A tryptophan on one of the target's helices marks the hydrophobic end of this site, together with a phenylalanine, a proline and a valine. The rest of the mostly helical surface is rich in aspartate, glutamate and lysine. The target is a lipoprotein from Gammaproteobacteria, and the binder is a 115-residue nanobody.

Target sequence: MYKTALVMIIGILGCSKAFAATELQLQQKRVMQFCANASLPLLVAGTTYANTSDNGRPEKERLAILKNSVASSTAYKMASPGVQIAMMSVVEDIADPKELALHQKEVRRLGASYLSDSGVTWASKTVSPFTAWCNFNRLES

Starting nanobody: QLQLVESGGGLVQAGGSMRLSCAASRNTIFNPIGWHRQAPGKQRELVAKIRLGSTDYADSVKGRFTISRDNTKNTVYLQMNSLKVEDTAVYYCAATRHDGDFDYWGQGTQVTVSS

Backbone model:
Amino acid sequence: MYKTALVMIIGILGCSKAFAATELQLQQKRVMQFCANASLPLLVAGTTYANTSDNGRPEKERLAILKNSVASSTAYKMASPGVQIAMMSVVEDIADPKELALHQKEVRRLGASYLSDSGVTWASKTVSPFTAWCNFNRLES
Amino acid sequence: QLQLVESGGGLVQAGGSMRLSCAASRNTIFNPIGWHRQAPGKQRELVAKIRLGSTDYADSVKGRFTISRDNTKNTVYLQMNSLKVEDTAVYYCAATRHDGDFDYWGQGTQVTVSS
Repeated sequence: MYKTALVMIIGILGCSKAFAATELQLQQKRVMQFCANASLPLLVAGTTYANTSDNGRPEKERLAILKNSVASSTAYKMASPGVQIAMMSVVEDIADPKELALHQKEVRRLGASYLSDSGVTWASKTVSPFTAWCNFNRLES
Repeated sequence: QLQLVESGGGLVQAGGSMRLSCAASRNTIFNPIGWHRQAPGKQRELVAKIRLGSTDYADSVKGRFTISRDNTKNTVYLQMNSLKVEDTAVYYCAATRHDGDFDYWGQGTQVTVSS
């Protein structure tokens, strides 16, 4: 009787733990999905920006195109003002001409046959601080 | 290109306070920012660093110096309290794009602490 009652109590407590862990896991999933969705326009725009830098456009014009691409995305339009500011901070980092020049030097060194992979890698490194910030703050909007 | 400009240096008596400013030419919310100093004949040393979610300080300034950031002004501050003569140095603001070597440097501002 005592051992049977103890097993039931432990089972109830274990069920409550599982329920709380499930709710935390669901929040984490919502946060991860939001942060991935907010990161996507930055990743796409950054990859495109890196791949078109050799096309001879003035940097000011290319920056404006990059800003407009991000600003017209659904993820940006639906984001909170704080997330919008953070997204535009990433755009400024993507467009930094010192960093772009370093990336293009590395692409030439590696032989550039895999340009889309190198652009994705560079964009991912540039966007990752935003994604980490978004997840760390548990943002869902 | 990211530009950094330090200001706020000058002469102060020991025990006094001073605030340094590092104005950035664009938003640096995702750039780690560090204050460094170089005293005559010594190597440059990291004094304080601010990045998302954390601040770090050299042991020699911990509890006396405070680094802070105002992203609406693109400015990072170093509040220096209880200044000592050994705090005399040229103070540099520096930034990195990632948690790595600092690649963007200001011109420096002189801080002189007199006894």

Every structure and every change in binding described here is computed, not measured. Numbering is sequential along each chain and follows no antibody scheme. Each variant is made from the template, the best design so far, and all replacements are in the binder.

At the outset, the binder's F30 in CDR1 and L52 in CDR2 lie against that tryptophan, target W133. Binder R26 in CDR1, and R97 and Y104 in CDR3, face the target's acidic patch of E92, D93, D96 and E99.

## D103Y/Y104R

In CDR3, D103 makes a backbone hydrogen bond to target K98 but sits near the like charge of E99. Binder Y104 hydrogen-bonds to target D96 and E99 and rests against K98. D103Y/Y104R is a predicted loss for binding, with no reliable placement of the nanobody. Removing an acid and adding a base looks attractive beside these carboxylates, but perhaps cannot make up for the tyrosine's fit.

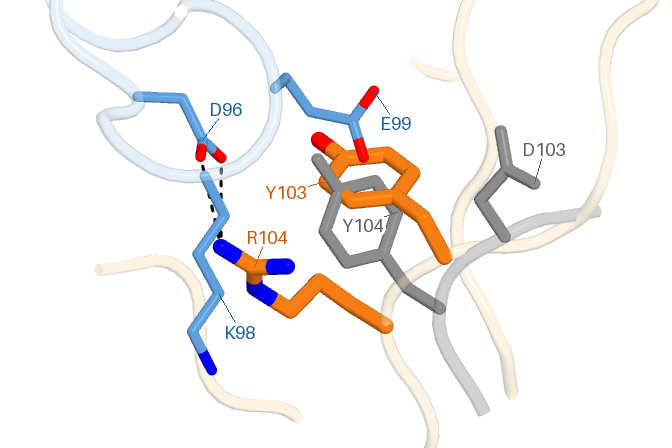
D103Y/Y104R near target D96, K98 and E99, with old side chains in gray, new ones in orange and target residues in blue. In every panel, a dashed line is a polar contact in that particular model; some don't hold up in repeat predictions, and the text doesn't count them.

## R26S/R97K

Binder R26 forms salt bridges with target D93 and D96. Binder R97 pairs with target E99 and hydrogen-bonds to T126 and the D93 backbone. Predicted binding after R26S/R97K is worse than the template's, and the bound orientation is uncertain. Serine has no charge and lysine lacks arginine's spread of hydrogen-bond donors, so either could be responsible.

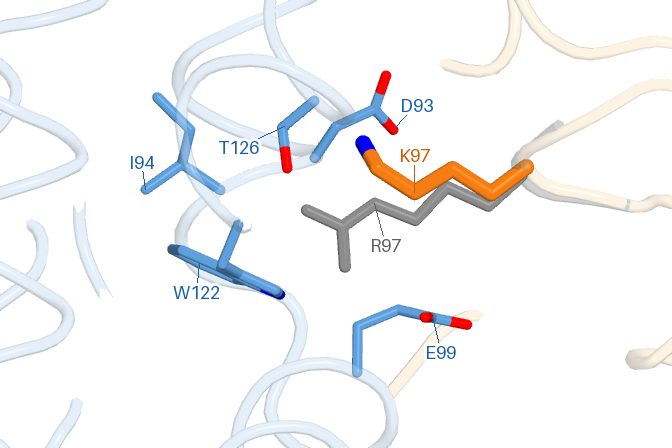
R97K laid onto the template's pose, among target D93, E99, W122 and T126.

## R26H/N27Y

Next to R26 and its salt bridges, N27 of CDR1 touches target S89. With R26H/N27Y, the nanobody is expected to bind worse, and no dependable complex emerges. Histidine is shorter than arginine and mostly neutral, which probably suits the aspartates poorly, though the tyrosine's share is unknown.

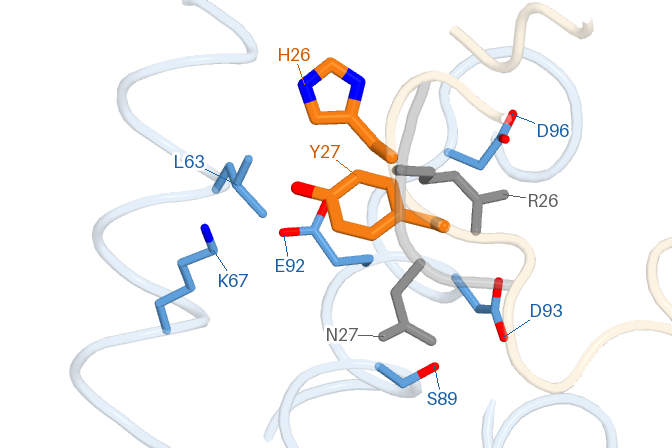
R26H/N27Y laid onto the template's pose, with target residues including S89, E92, D93 and D96.

## L52V/Y104E

Binder L52 leans on target W133, while binder Y104 hydrogen-bonds into the acidic patch. L52V/Y104E comes out as a computed loss, without a trustworthy pose. Glutamate would bring negative charge up to target D96 and E99, a likely penalty, and the shorter valine may also fall short of the tryptophan.

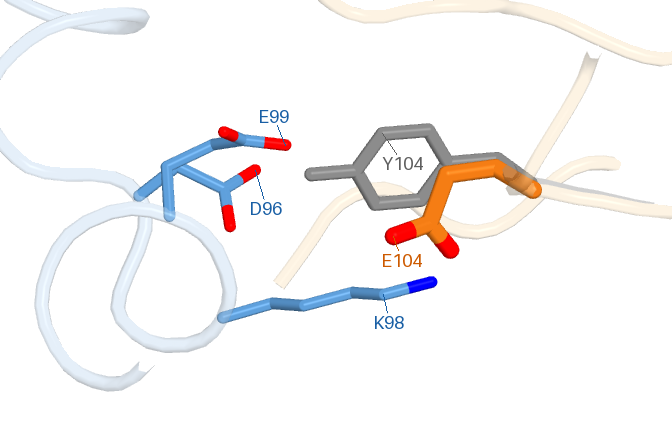
Y104E laid onto the template's pose, beside target D96, K98 and E99.

## D103G/Y104M

This variant alters the CDR3 pair that meets target D96, K98 and E99. After D103G/Y104M, modelled binding is weaker than the template's, and the docking is unresolved. Methionine offers hydrophobic bulk but no hydroxyl for the carboxylates, and glycine may loosen the backbone that bonds to target K98.

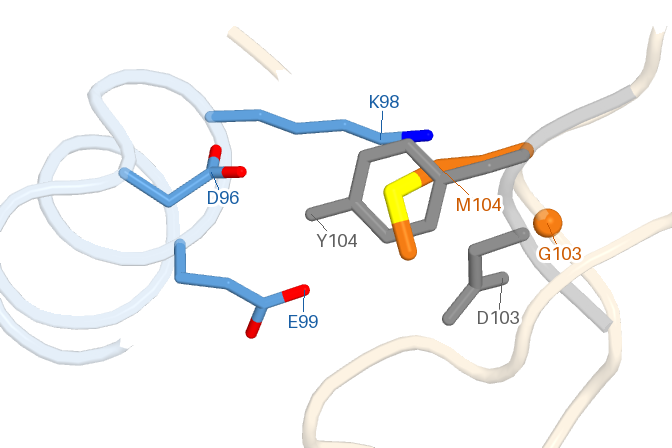
D103G/Y104M laid onto the template's pose, facing target D96, K98 and E99.

## R26A

Here R26 changes alone. Besides its salt bridges to target D93 and D96, it lies along E92. With R26A, the nanobody is predicted to bind worse and cannot be placed with confidence. This isolates the arginine as important, most plausibly because it delivers positive charge to the acidic patch on a long side chain.

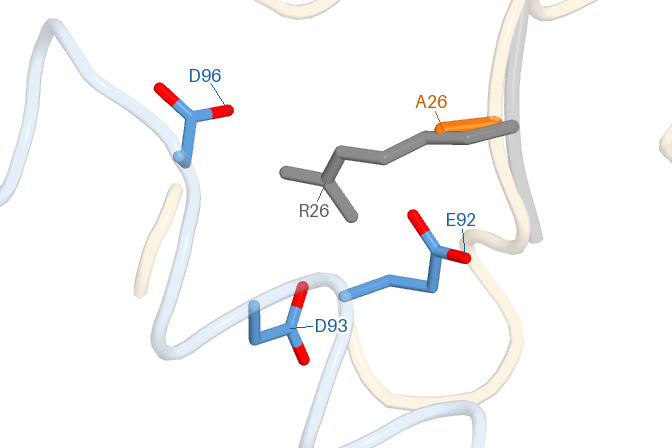
R26A laid onto the template's pose, by target E92, D93 and D96.

## R26P/F30V

Along CDR1 from the salt-bridging R26, F30 nestles among target A86, S89, V90, P129, F130 and W133. R26P/F30V is a loss in predicted binding, leaving no clear binding mode. Losing the arginine could be enough, although valine probably underfills the hydrophobic patch and proline may distort the loop.

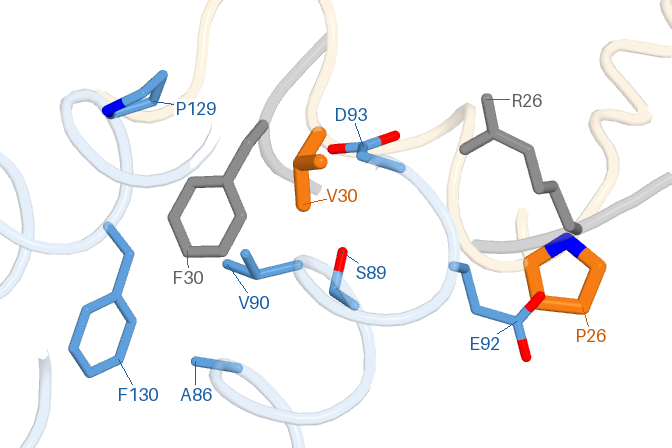
R26P/F30V laid onto the template's pose, with target residues including A86, V90, D93 and F130.

## R97N/Y104I

Both CDR3 residues engage target E99, with binder R97 also reaching target D93 and T126, and binder Y104 reaching target D96. Computed binding after R97N/Y104I falls below the template's, and the geometry is too uncertain to read. Asparagine is short and neutral and the isoleucine side chain cannot hydrogen-bond, so both presumably give up polar contacts.

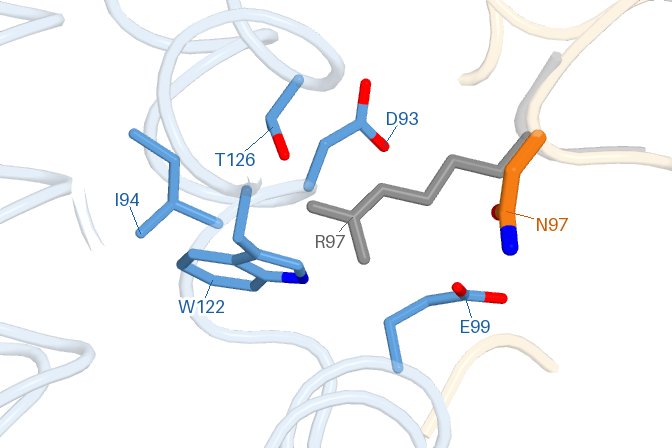
R97N laid onto the template's pose, amid target D93, E99, W122 and T126.

## F30L/R97Y

Binder F30 occupies the hydrophobic patch, and binder R97 spans target D93, E99 and T126. As for F30L/R97Y, the nanobody ends up binding worse in the prediction, with no settled pose. Leucine lacks the flat ring and tyrosine lacks the charge, and either may matter. The starting design is still the template.

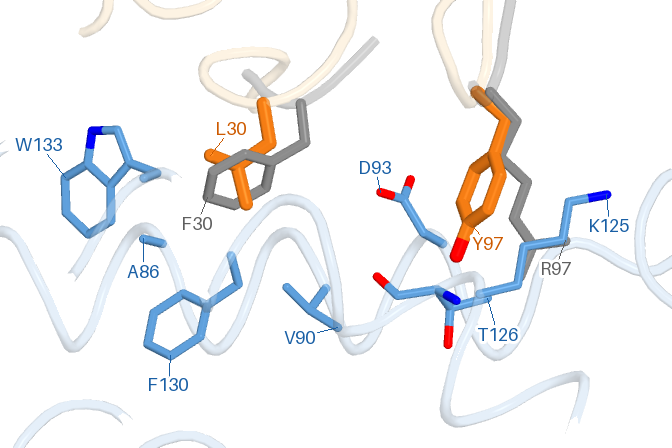
F30L/R97Y with target residues including V90, D93, T126, F130 and W133.

## N31Y/H98F

N31 in CDR1 only grazes target D93, and H98 in CDR3 rests on target K125. N31Y/H98F is a predicted gain for binding and becomes the template.

Binder Y31 now lies against target D93 and E99 and hydrogen-bonds to both, while binder F98 meets target L102 and H103. Nearby, binder R97 trades its hydrogen bond to the backbone of target D93 for a salt bridge with that residue. Tyrosine seems to reach carboxylates that asparagine hardly could, and phenylalanine may add hydrophobic packing, but the credit belongs to the pair.

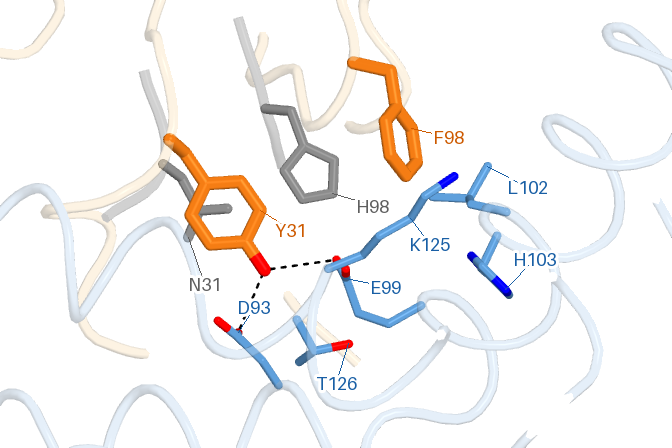
N31Y/H98F with target D93, E99, L102, H103, K125 and T126.

## P32F

P32 in CDR1 has no lasting contact with the target. Predicted binding after P32F is far better than the template's, and the replacement is carried forward.

The phenylalanine makes no steady target contact either. Binder R97 gains packing against target D93, E99 and T126 but loses its salt bridge to E99, and binder Y31 loses its hydrogen bond to target D93. These exchanges do not explain so large a gain. Replacing the proline may reshape CDR1, or the ring may support the loops from within.

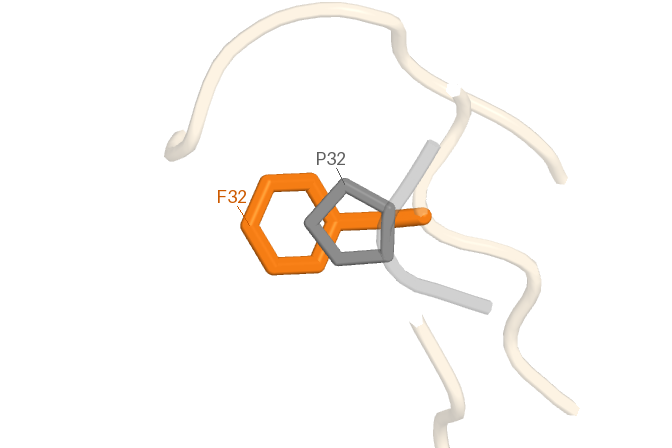
P32F, with no target residue close enough to be drawn.

## L52F

In the current template, L52 of CDR2 just brushes target W133. With L52F, the nanobody is expected to bind worse, so leucine stays. The new ring does pack against the tryptophan, and the contacts leave the loss unexplained. The extra bulk may carry a cost that aromatic contact does not repay.

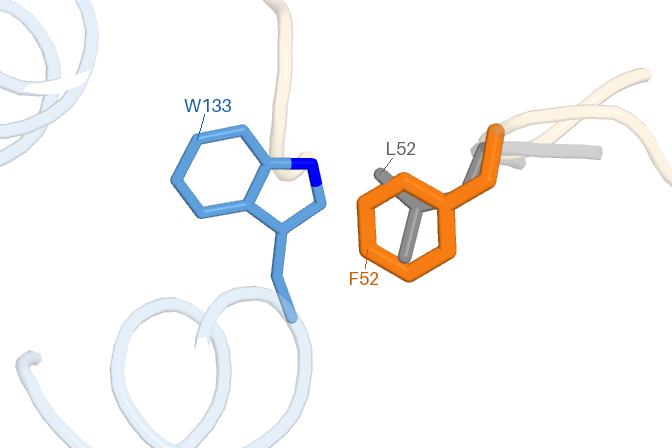
L52F beside target W133.

## L52F/S54Q

This variant changes L52, at the edge of target W133, together with its CDR2 neighbour S54, which has no regular partner on the target. L52F/S54Q is a large predicted loss. Binder F52 again meets the tryptophan, and binder Q54 finds no stable contact. Binder F30 even regains its packing on target S89, and binder Y31 its hydrogen bond to target D93. Comparison with L52F alone suggests that glutamine adds a penalty in this setting, for reasons the contacts do not show.

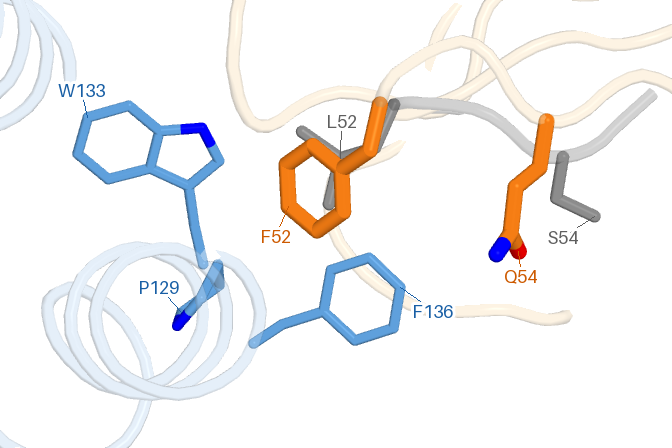
L52F/S54Q near target P129, W133 and F136.

## R97N/F98K

Binder R97 now forms a salt bridge with target D93 and a hydrogen bond to the T126 backbone, while binder F98 sits against target K125. Modelled binding after R97N/F98K is far worse than the template's, with no credible pose. Asparagine forfeits the salt bridge, and the new lysine could be repelled by target K125.

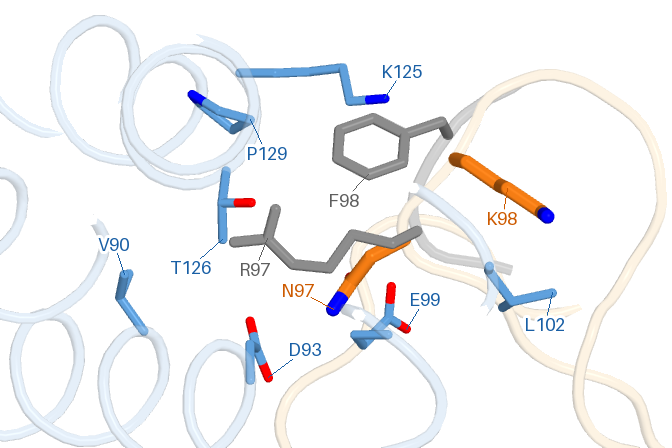
R97N/F98K laid onto the template's pose, with target residues including D93, E99, K125 and T126.

## F98I

Here the only change is to binder F98, whose ring lies on target K125. With F98I, the nanobody is computed to bind worse, and phenylalanine is kept. Isoleucine scarcely reaches the lysine, although binder I29 picks up a contact with target I85. Hydrophobicity alone seems insufficient, and a broad ring probably covers the lysine's aliphatic stem better.

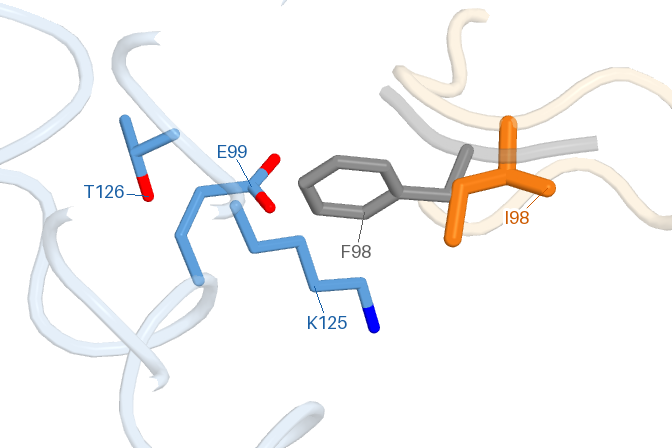
F98I next to target E99, K125 and T126.

## F102Y/D103T

In CDR3, F102 has no persistent target contact, while D103 bonds through its backbone to target K98 and touches target L102. F102Y/D103T is a predicted gain for binding, and both replacements are kept.

Binder Y102 still has no steady partner, but binder T103 packs against target K98 and E99 and hydrogen-bonds to E99. Binder T96 and the R97 backbone also gain hydrogen bonds to that glutamate. Binder Y31 switches its bond from target E99 to D96, and binder L2 loses its backbone bond to target D96. Removing a negative charge plausibly lets CDR3 settle around the glutamate, though neither replacement is tested alone. The earlier variants that removed this charge also replaced Y104, which may have masked any benefit.

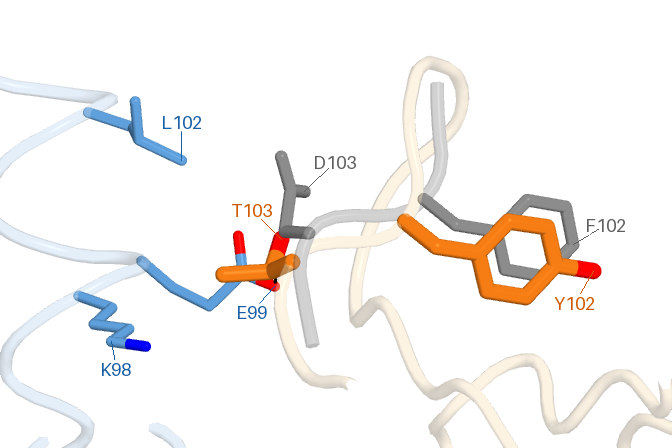
F102Y/D103T with target K98, E99 and L102.

## What the target wants

The best design overall carries N31Y/P32F/H98F/F102Y/D103T. It is predicted to bind far better than the starting nanobody, and its interface is modelled with confidence.

Final nanobody: QLQLVESGGGLVQAGGSMRLSCAASRNTIFYFIGWHRQAPGKQRELVAKIRLGSTDYADSVKGRFTISRDNTKNTVYLQMNSLKVEDTAVYYCAATRFDGDYTYWGQGTQVTVSS

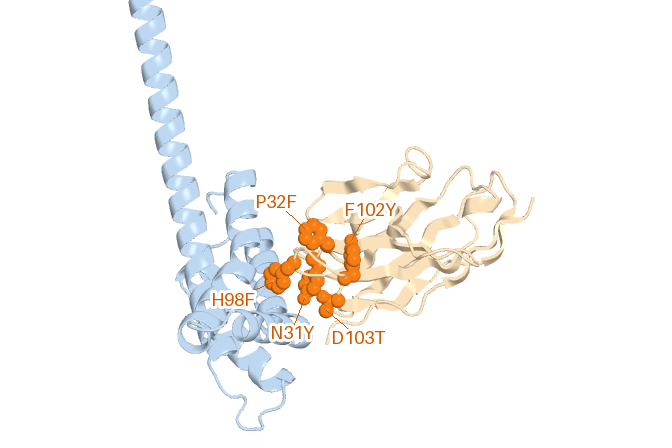
The whole final complex, with the target in pale blue, the binder in pale orange and side chains that differ from the start as orange spheres.

The predictions favor a binder that answers the target's D93, D96 and E99 with long basic side chains and hydrogen-bond donors: arginines at 26 and 97, tyrosines at 31 and 104, and a small neutral threonine at 103, tested together with tyrosine at 102. They also favor phenylalanine at binder position 30, against target V90, F130 and W133, and at 98, where the ring ends up among target E99, W122, K125 and T126. Phenylalanine is strongly preferred over proline at binder position 32, apparently through an indirect effect. Single replacements support R26, F32 and F98, whereas the case for the others rests on contacts and paired changes.

The predictions argue against shortening or neutralizing the arginines, trading the interface rings for aliphatic side chains, and placing like charges beside the target's acidic patch or K125. In CDR2 they favor keeping L52 and S54, since the larger side chains tried there lower computed binding even as contact with the target's tryptophan grows.